Reading a nanobody interface with PuuR

The starting design is a 124-residue nanobody set against strands and loops of PuuR, an HTH-type transcriptional regulator from Escherichia coli. Every structure here is modelled, and every binding outcome is a prediction rather than a measurement.

Target sequence: MSDEGLAPGKRLSEIRQQQGLSQRRAAELSGLTHSAISTIEQDKVSPAISTLQKLLKVYGLSLSEFFSEPEKPDEPQVVINQDDLIEMGSQGVSMKLVHNGNPNRTLAMIFETYQPGTTTGERIKHQGEEIGTVLEGEIVLTINGQDYHLVAGQSYAINTGIPHSFSNTSAGICRIISAHTPTTF

Starting nanobody: QVQLVESGGGLVQPGGSLRLSCVASGFDPNTYPTLAMGWFRQAPGKEREGLSLINYLFGGKTSYSDSVKGRFTISRDNAKNTVYLQMNSLKPEDTAVYYCVALLRRGTVVNSYWGQGTQVTVSS

In silico complex, binder last:
């Protein structure tokens, strides 16, 4: 175990926020008080190991995982190379995420490639907005039961809280670049 | 319940022709409209390759992959819920299992459905 445990409060606050939890909600889930979590996160007290374990259990971490060095860069990347893109797609629908290493980012950009005759399948449904442009080929956007045909050079803007899907109804490849907010990736 | 049944495969000499058929059934087309139907193939040891599709939504527009453009022609018979693939000038490299695919809308979601395939062998 490294000496970095001397000031764990900042790391605990970051982990809590990454999971979308308020101090009050984390207190409810861990059996601690809101005041205790606040005091621990400010490094005003050194928590007992049992107290720290209760909190980390809410976050899905062991003590060993919490005190391990992160394997990924601590600072966001400014230039993101093609090899750094994160594949999130399935067979026939490639979705490569532009991710700069910032866990608190509010924007996502995705390079999407649709092989012939493919569809996103299950509805892509999350609260937010998506805009995109067809760079190559064609796609059918189905949203709220209506179908819209888009060809290269056309753009779309949708409320992603409404059920939708994208389908390549042609024998050619379709490529789309899209931007999303907020991120759910 | 959704079924796609291919037929018309077989053995043919290089330079010959075949006509494949695919019948779609097992769904209510008023509830589950067809967005597209078409053909894929998979040769031994290769990835599945898209060949041709008909887009049912926008005037029946057809499309072809570069590998078959000019040799293969897709068509449909809406009354029979059937698509056809006319394959001319066949080459040994066209030997594959040919699959029918349909994209059906179910509510607000589109799903793909695949047939079991029909063998085409191009050989002297």
């Amino acid at each position: 175990m490294s000496d970095e445990g001397l000031a764990p409060g900042k790391r605990l606050s970051e982990i809590r926020q990454q999971q979308g939890l308020s101090q009050r909600r984390a207190a409810e889930l861990s059996g601690l008080t809101h005041s205790a979590i606040s005091t621990i996160e400010q490094d005003k007290v050194s928590p007992a190991i049992s107290t720290l374990q209760k909190l980390l259990k809410v976050y899905g971490l062991s003590l060993s995982e919490f005190f391990s060095e992160p394997e990924k860069p601590d600072e966001p990347q400014v230039v993101i190379n093609q090899d750094d893109l994160i594949e999130m797609g399935s067979q026939g629908v490639s979705m490569k995420l532009v991710h700069n290493g910032n866990p608190n980012r509010t924007l996502a950009m995705i390079f999407e490639t649709y092989q012939p005759g493919t569809t996103t399948g299950e509805r892509i449904k999350h609260q937010g907005e998506e805009i995109g442009t067809v760079l190559e080929g064609e796609i059918v956007l189905t949203i709220n039961g209506q179908d819209y045909h888009l060809v290269a050079g056309q753009s779309y803007a949708i409320n992603t809280g409404i059920p939708h899907s994208f389908s390549n109804t042609s024998a050619g490849i379709c490529r789309i670049i899209s931007a999303h907010t907020p991120t759910t990736f | 319940q959704v079924q796609l049944v291919e037929s018309g495969g077989g053995l043919v000499q290089p330079g010959g022709s075949l006509r494949l058929s695919c019948v779609a059934s097992g769904f209510d087309p008023n509830t589950y409209p067809t967005l597209a139907m078409g053909w894929f193939r998979q040769a031994p040891g290769k990835e599945r390759e898209g060949l041709s599709l008909i887009n049912y939504l926008f005037g029946g527009k057809t499309s072809y992959s570069d590998s078959v453009k000019g040799r293969f022609t897709i068509s449909r018979d809406n009354a029979k819920n059937t698509v056809y693939l006319q394959m001319n000038s066949l080459k040994p490299e066209d030997t594959a299992v040919y699959y029918c695919v349909a994209l059906l809308r179910r509510g607000t979601v589109v799903n793909s459905y695949w047939g079991q395939g029909t063998q085409v062998t191009v050989s002297s």

Numbering runs sequentially along each chain, with no antibody scheme. Mutations are always in the binder, and residues cited from 116 upward are the target's.

The binder's CDR2 loop lies against target Glu138, Asp147, His149 and the stretch from Thr169 to Ala171, with CDR1 and framework residues alongside. In CDR3, Arg105 forms a salt bridge with Asp147, while positions 108 to 110 reach Asn144, Glu122 and Thr119. Each variant is compared with the parent, the best design so far.

1. Q: Binder Asn55 hydrogen-bonds to target Thr169, and Thr108 rests against Asn144. What is the expected effect of N55S/T108S? A: Binding likely improves, and this becomes the parent. Ser55 only grazes Thr169, but Ser108 hydrogen-bonds to the backbones of Asn144, Gly145 and Pro163, and through its own backbone to Ser165. That network may explain the gain, though neither mutation is tested alone.

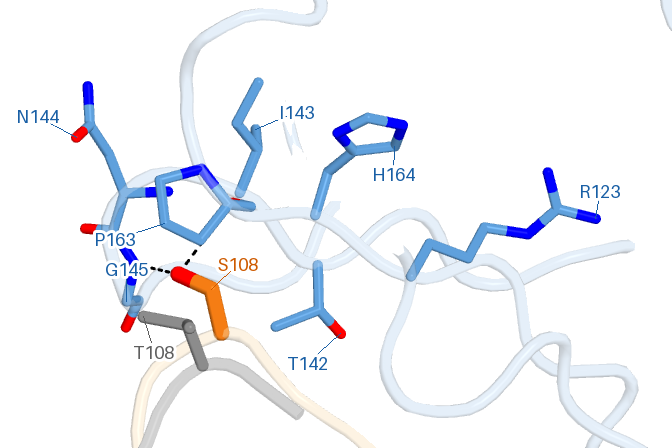
T108S beside Asn144, Gly145 and Pro163, with the old side chain gray, the new one orange and target residues blue. Dashes in these pictures mark polar contacts in a single prediction; the description keeps to bonds found in a majority of the models.

2. Q: Arg105 pairs with target Asp147, and Val110 contacts Thr119 and Ser165. Would R105H/V110H destabilise the complex? A: No, stability likely stays the same, and the parent stands. His105 hydrogen-bonds to Thr142 and Asp147, and His110 to Thr142 and Ser167, perhaps offsetting the lost salt bridge.

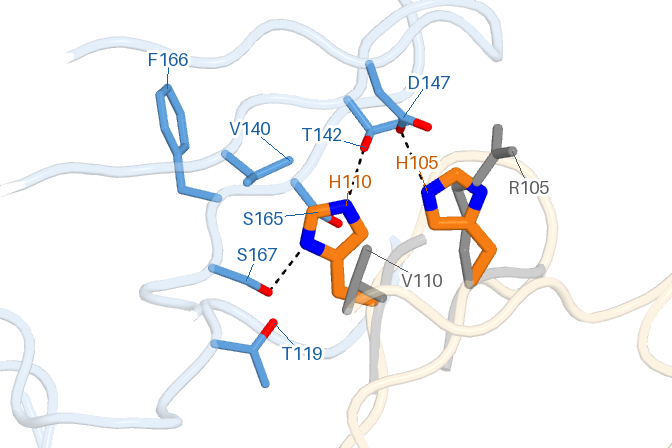
R105H/V110H near target Thr142, Asp147 and Ser167.

3. Q: Leu35 skims the target, while Phe58 covers Val140 and Asp147 through His149. Does L35I/F58L bind more or less avidly? A: About equally, by prediction, so neither mutation is kept. Ile35 stays peripheral and Leu58 retains only His149, suggesting that the ring's wider coverage is dispensable.

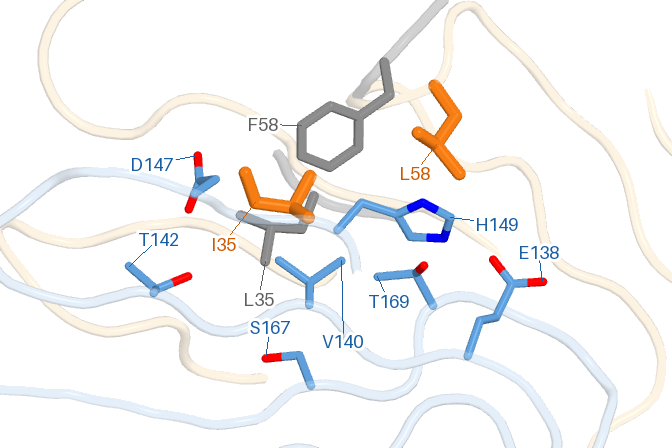
L35I/F58L near target Val140, His149 and Thr169.

4. Q: Phe58 lies on the target's His149 patch, and Val109 against Glu122. Would F58R/V109T tighten or loosen the grip? A: Likely neither, and the parent stays. Arg58 hydrogen-bonds to His149 and Thr109 to Glu122, possibly balancing the lost aromatic packing.

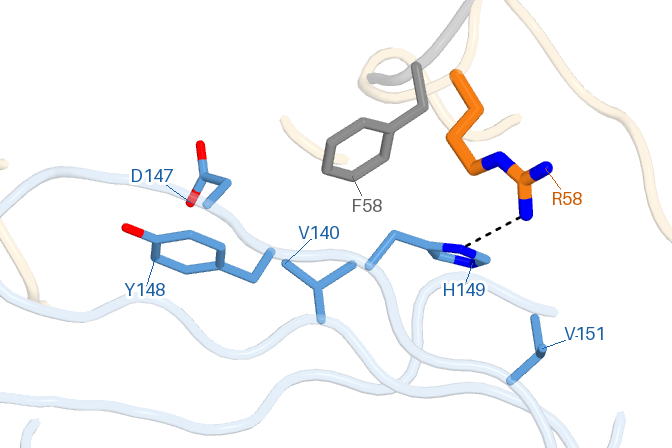
F58R near target Val140, Tyr148 and His149.

5. Q: F58L/S108T changes that same ring and the serine bonded to the target's Asn144 loop. If built, would it beat the parent? A: Probably not; they are predicted to be even, so it is set aside. Leu58 keeps His149, while Thr108 trades the serine's network for Asn144 packing and a backbone bond to Gly145. The contacts do not explain why this costs so little.

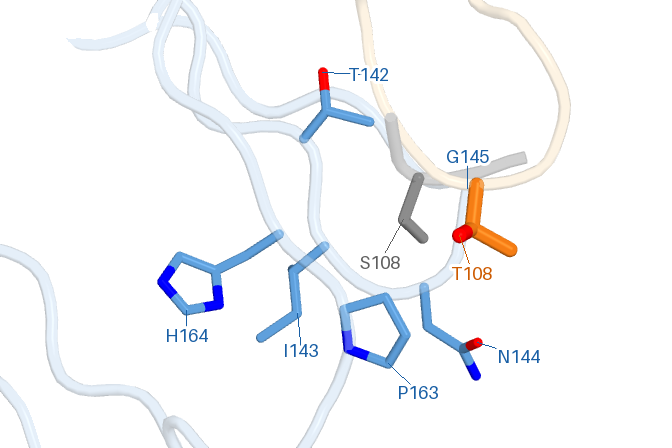
S108T near target Asn144, Gly145 and Pro163.

6. Q: Leu57 touches target Asp147, and Val109 touches Glu122. How should L57M/V109R compare with the parent? A: Binding is likely much impaired. Met57 hardly reaches Asp147, Arg109 meets Glu122 without a salt bridge, and Val110 loses its backbone bond to Thr119. Either longer side chain may fit poorly.

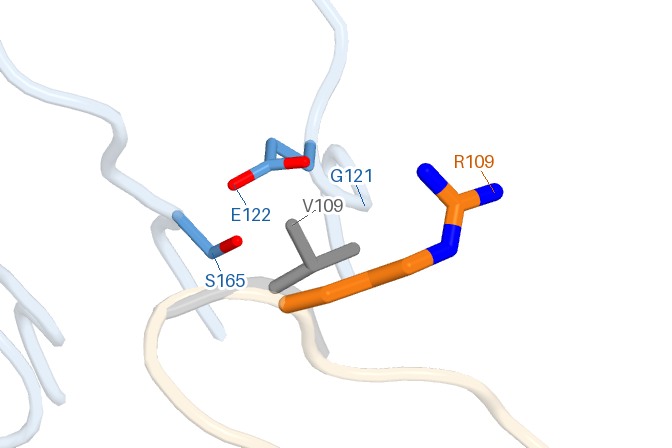
V109R near target Gly121, Glu122 and Ser165.

7. Q: Ser55 brushes target Thr169, and Gly107 brushes Thr142 and Gly145. Would you expect S55N/G107Q to destabilise the complex? A: No, predicted stability is similar, and the parent remains. Asn55 regains its Thr169 hydrogen bond and Gln107 adds little. Losses elsewhere, including Val110's bond to Thr119, may cancel any benefit.

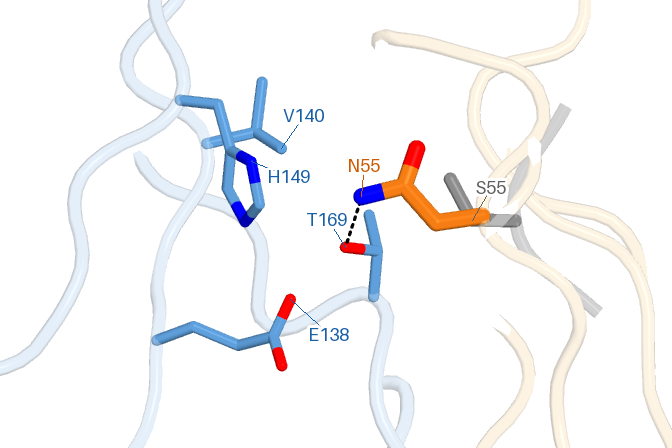
S55N near target Val140 and Thr169.

8. Q: Ser55 sits beside target Thr169, and Val110's backbone bonds to Thr119 and Ser165. Is S55L/V110Y more or less avid? A: Far less, the prediction says. No reliable pose emerges, so crowding by the larger side chains is only a guess.

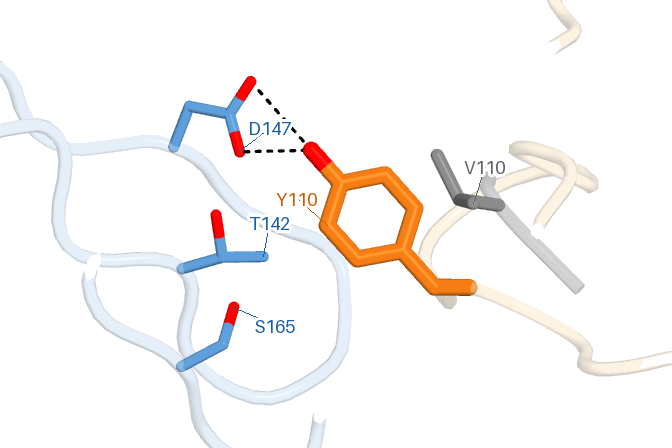
V110Y near target Thr142, Asp147 and Ser165, with the old binder laid onto the new pose.

9. Q: Leu103 nestles against target Gly117, Thr119 and Thr169, while Gly107 makes only glancing contact. Would L103T/G107H tighten or loosen the hold? A: Likely loosen it greatly. Thr103 scarcely reaches Gly117, His107 finds no steady partner, and Arg105 loses packing against Thr142 and Asp147. Losing leucine's nonpolar bulk is one plausible cause.

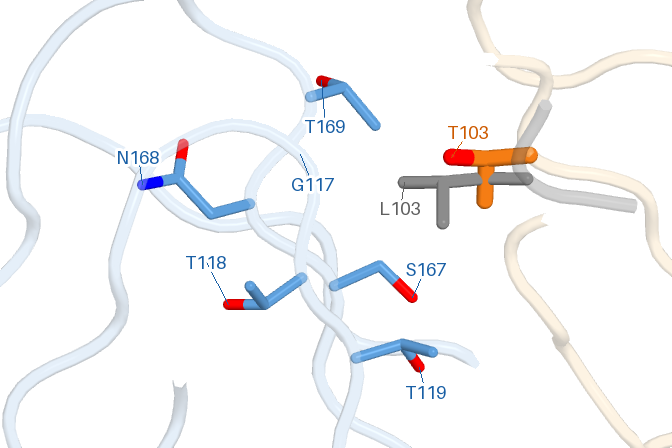
L103T near target Gly117, Thr119 and Thr169.

10. Q: Val109 leans on target Glu122, and Ser112 grazes Thr119. Would V109T/S112R outbind the parent? A: Most likely, yes, and both mutations carry forward. Thr109 hydrogen-bonds to Glu122, as valine's side chain cannot, and Arg112 bonds to the Gly117 backbone. V109T brought no net gain in variant 4, so Arg112 or the pairing may matter.

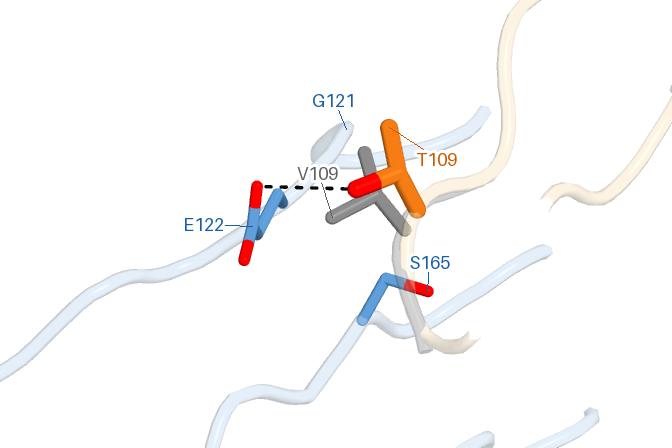
V109T near target Gly121 and Glu122.

11. Q: Leu53 contacts target Gly117 and Thr169 through Ala171, and Ser108 holds its backbone network. What is the outlook for L53Y/S108T? A: Binding is likely impaired. Tyr53 adds Pro116, but Thr108 merely rests on Pro163, and Arg105 loses its bond to Gly145. The missing hydrogen bonds may outweigh the extra packing.

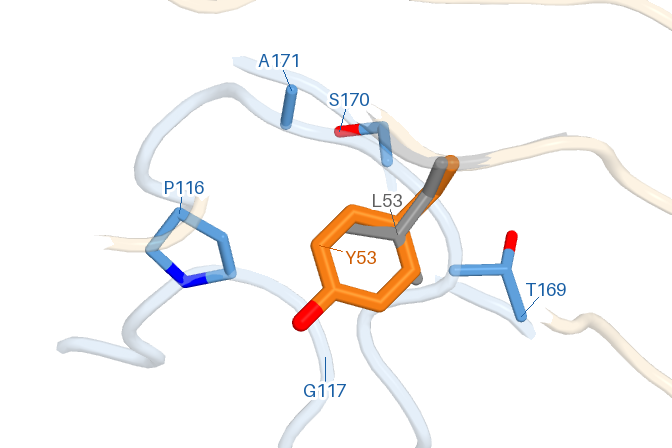
L53Y near target Pro116, Thr169 and Ala171.

12. Q: Phe58 covers the target's His149 patch, while Lys61 now only just reaches Glu138. Would F58D/K61R destabilise the complex? A: No, it is likely slightly stabilised, making this the parent. Asp58 contributes little contact, but Arg61 forms a salt bridge with Glu138 and hydrogen-bonds to His149, while Ser55 bonds to Thr169. Arginine's broad charged tip plausibly suits both partners.

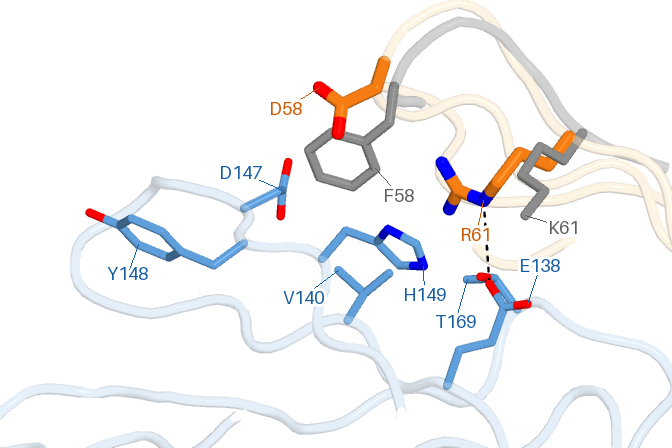
F58D/K61R near target Glu138, Val140 and His149.

13. Q: Ser108 bonds to the target backbone at Asn144, Gly145 and Pro163, and Arg112 at Gly117. Does S108T/R112T bind more or less avidly? A: Less avidly, as modelled. Thr112 keeps the Gly117 bond, but Thr108 loses those to Asn144 and Pro163. Its extra methyl group may hinder placement of the hydroxyl.

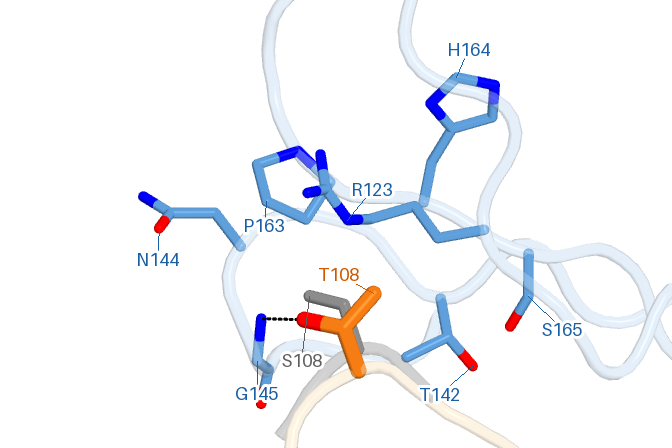
S108T near target Gly145, Pro163 and His164.

14. Q: Arg105 engages target Thr142, Gly145 and Asp147, and Thr109 bonds to Glu122. Would R105I/T109N tighten or loosen the grip? A: It is predicted to loosen sharply. Asn109 bonds to the Glu122 backbone, but Ile105 makes little contact, and binder Asp58 ends up near the like-charged Glu138. Leaving Asp147 without its polar partner probably contributes.

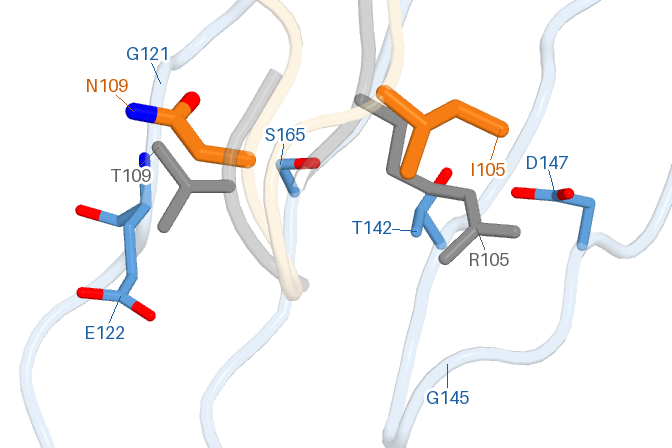
R105I/T109N near target Glu122, Thr142 and Asp147.

15. Q: Ser108 bonds to the target's Asn144 loop, and Val110 lies against Thr119 and Ser165. If built, would S108T/V110P beat the parent? A: Probably not; it is expected to fall short. The pose shifts, Thr108 loses the network, Pro110 meets target Gln91, and Arg61's salt bridge breaks. Proline's rigid backbone may reshape CDR3.

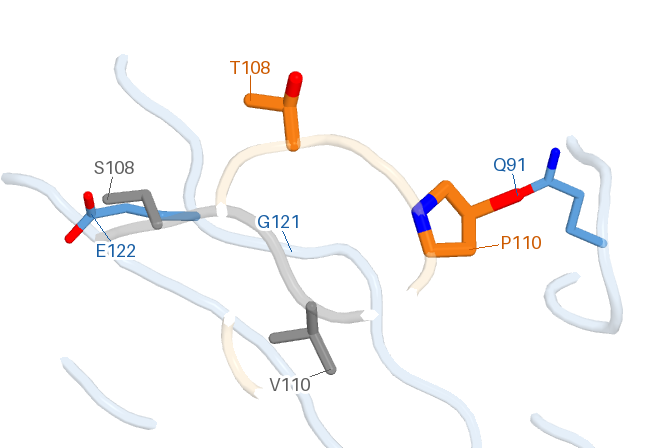
S108T/V110P near target Gln91, Gly121 and Glu122, with the old binder laid onto the new pose.

16. Q: Arg61 links target Glu138 and His149, while Gly107 skims Thr142 and Gly145. What should R61S/G107S do to binding? A: Likely impair it. Ser107 remains marginal, and Ser61 has no lasting contact. Binder Asp58 sits near Glu138, so removing arginine may both cost an attraction and expose a repulsion.

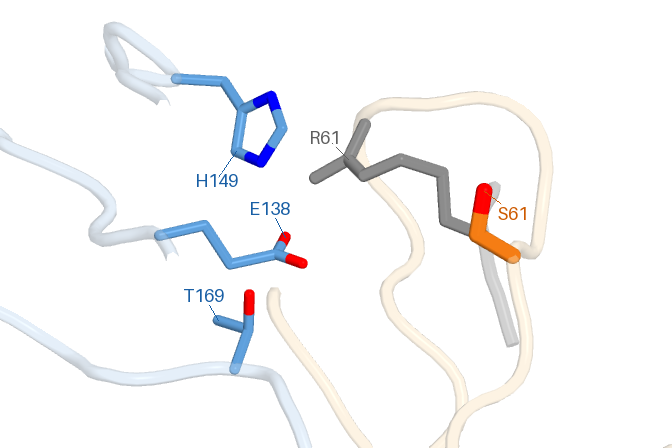
R61S near target Glu138 and His149.

17. Q: Ser55 hydrogen-bonds to target Thr169, and Arg105 pairs with Asp147. Would S55Y/R105H destabilise the complex? A: Yes, likely severely, and there is no dependable pose to interpret. His105 was tolerated in variant 2, which casts suspicion on bulky Tyr55, although His110 may have compensated there.

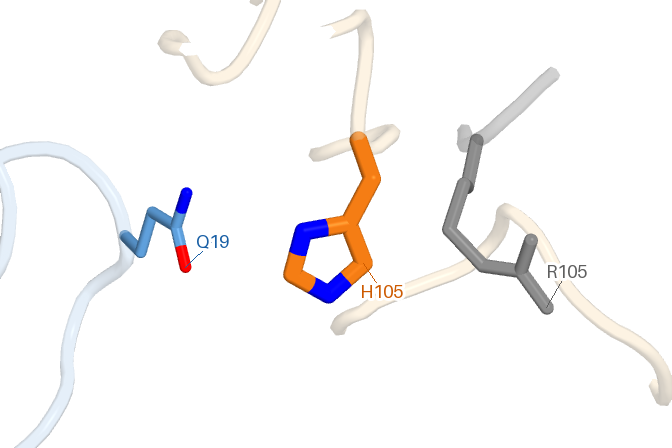
R105H with target Gln19, the old binder laid onto the new pose.

The best design is variant 12, carrying N55S/F58D/K61R/T108S/V109T/S112R. It is predicted to bind far better than the start, with a confidently modelled interface.

Final nanobody: QVQLVESGGGLVQPGGSLRLSCVASGFDPNTYPTLAMGWFRQAPGKEREGLSLISYLDGGRTSYSDSVKGRFTISRDNAKNTVYLQMNSLKPEDTAVYYCVALLRRGSTVNRYWGQGTQVTVSS

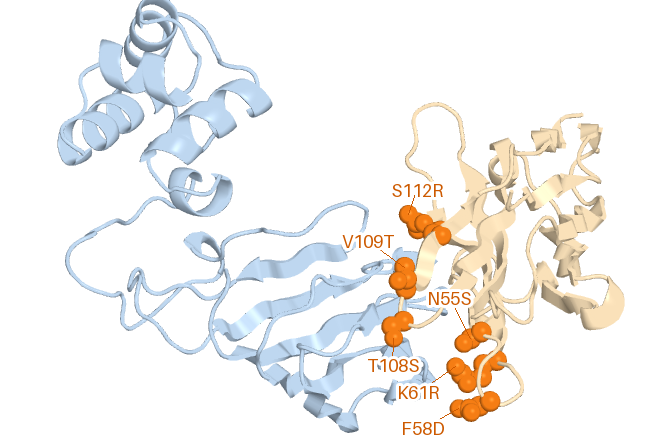
The final complex, with the target pale blue, the binder pale orange and side chains that differ from the start as orange spheres.

What does PuuR want from a binder? The predictions favor polar partners for its acidic residues: Arg61 for Glu138, Arg105 for Asp147 and Thr109 for Glu122. They also favor hydrogen bonds to its backbone, from a small serine at binder position 108 and from Arg112. Nonpolar packing comes from binder Leu53, Leu57, Leu103 and Val110, while small Ala36, Ser55 and Ser63 line the target's Thr169 loop. Position 58 tolerates varied side chains.

The predictions argue against leucine or tyrosine at 55, short side chains at 61 and 103, isoleucine at 105 and proline at 110. Threonine at 108 usually accompanies weaker predicted binding, and arginine at 109 shows that a nearby opposite charge does not guarantee a salt bridge. Because every variant pairs two mutations, these preferences for individual positions remain inferences.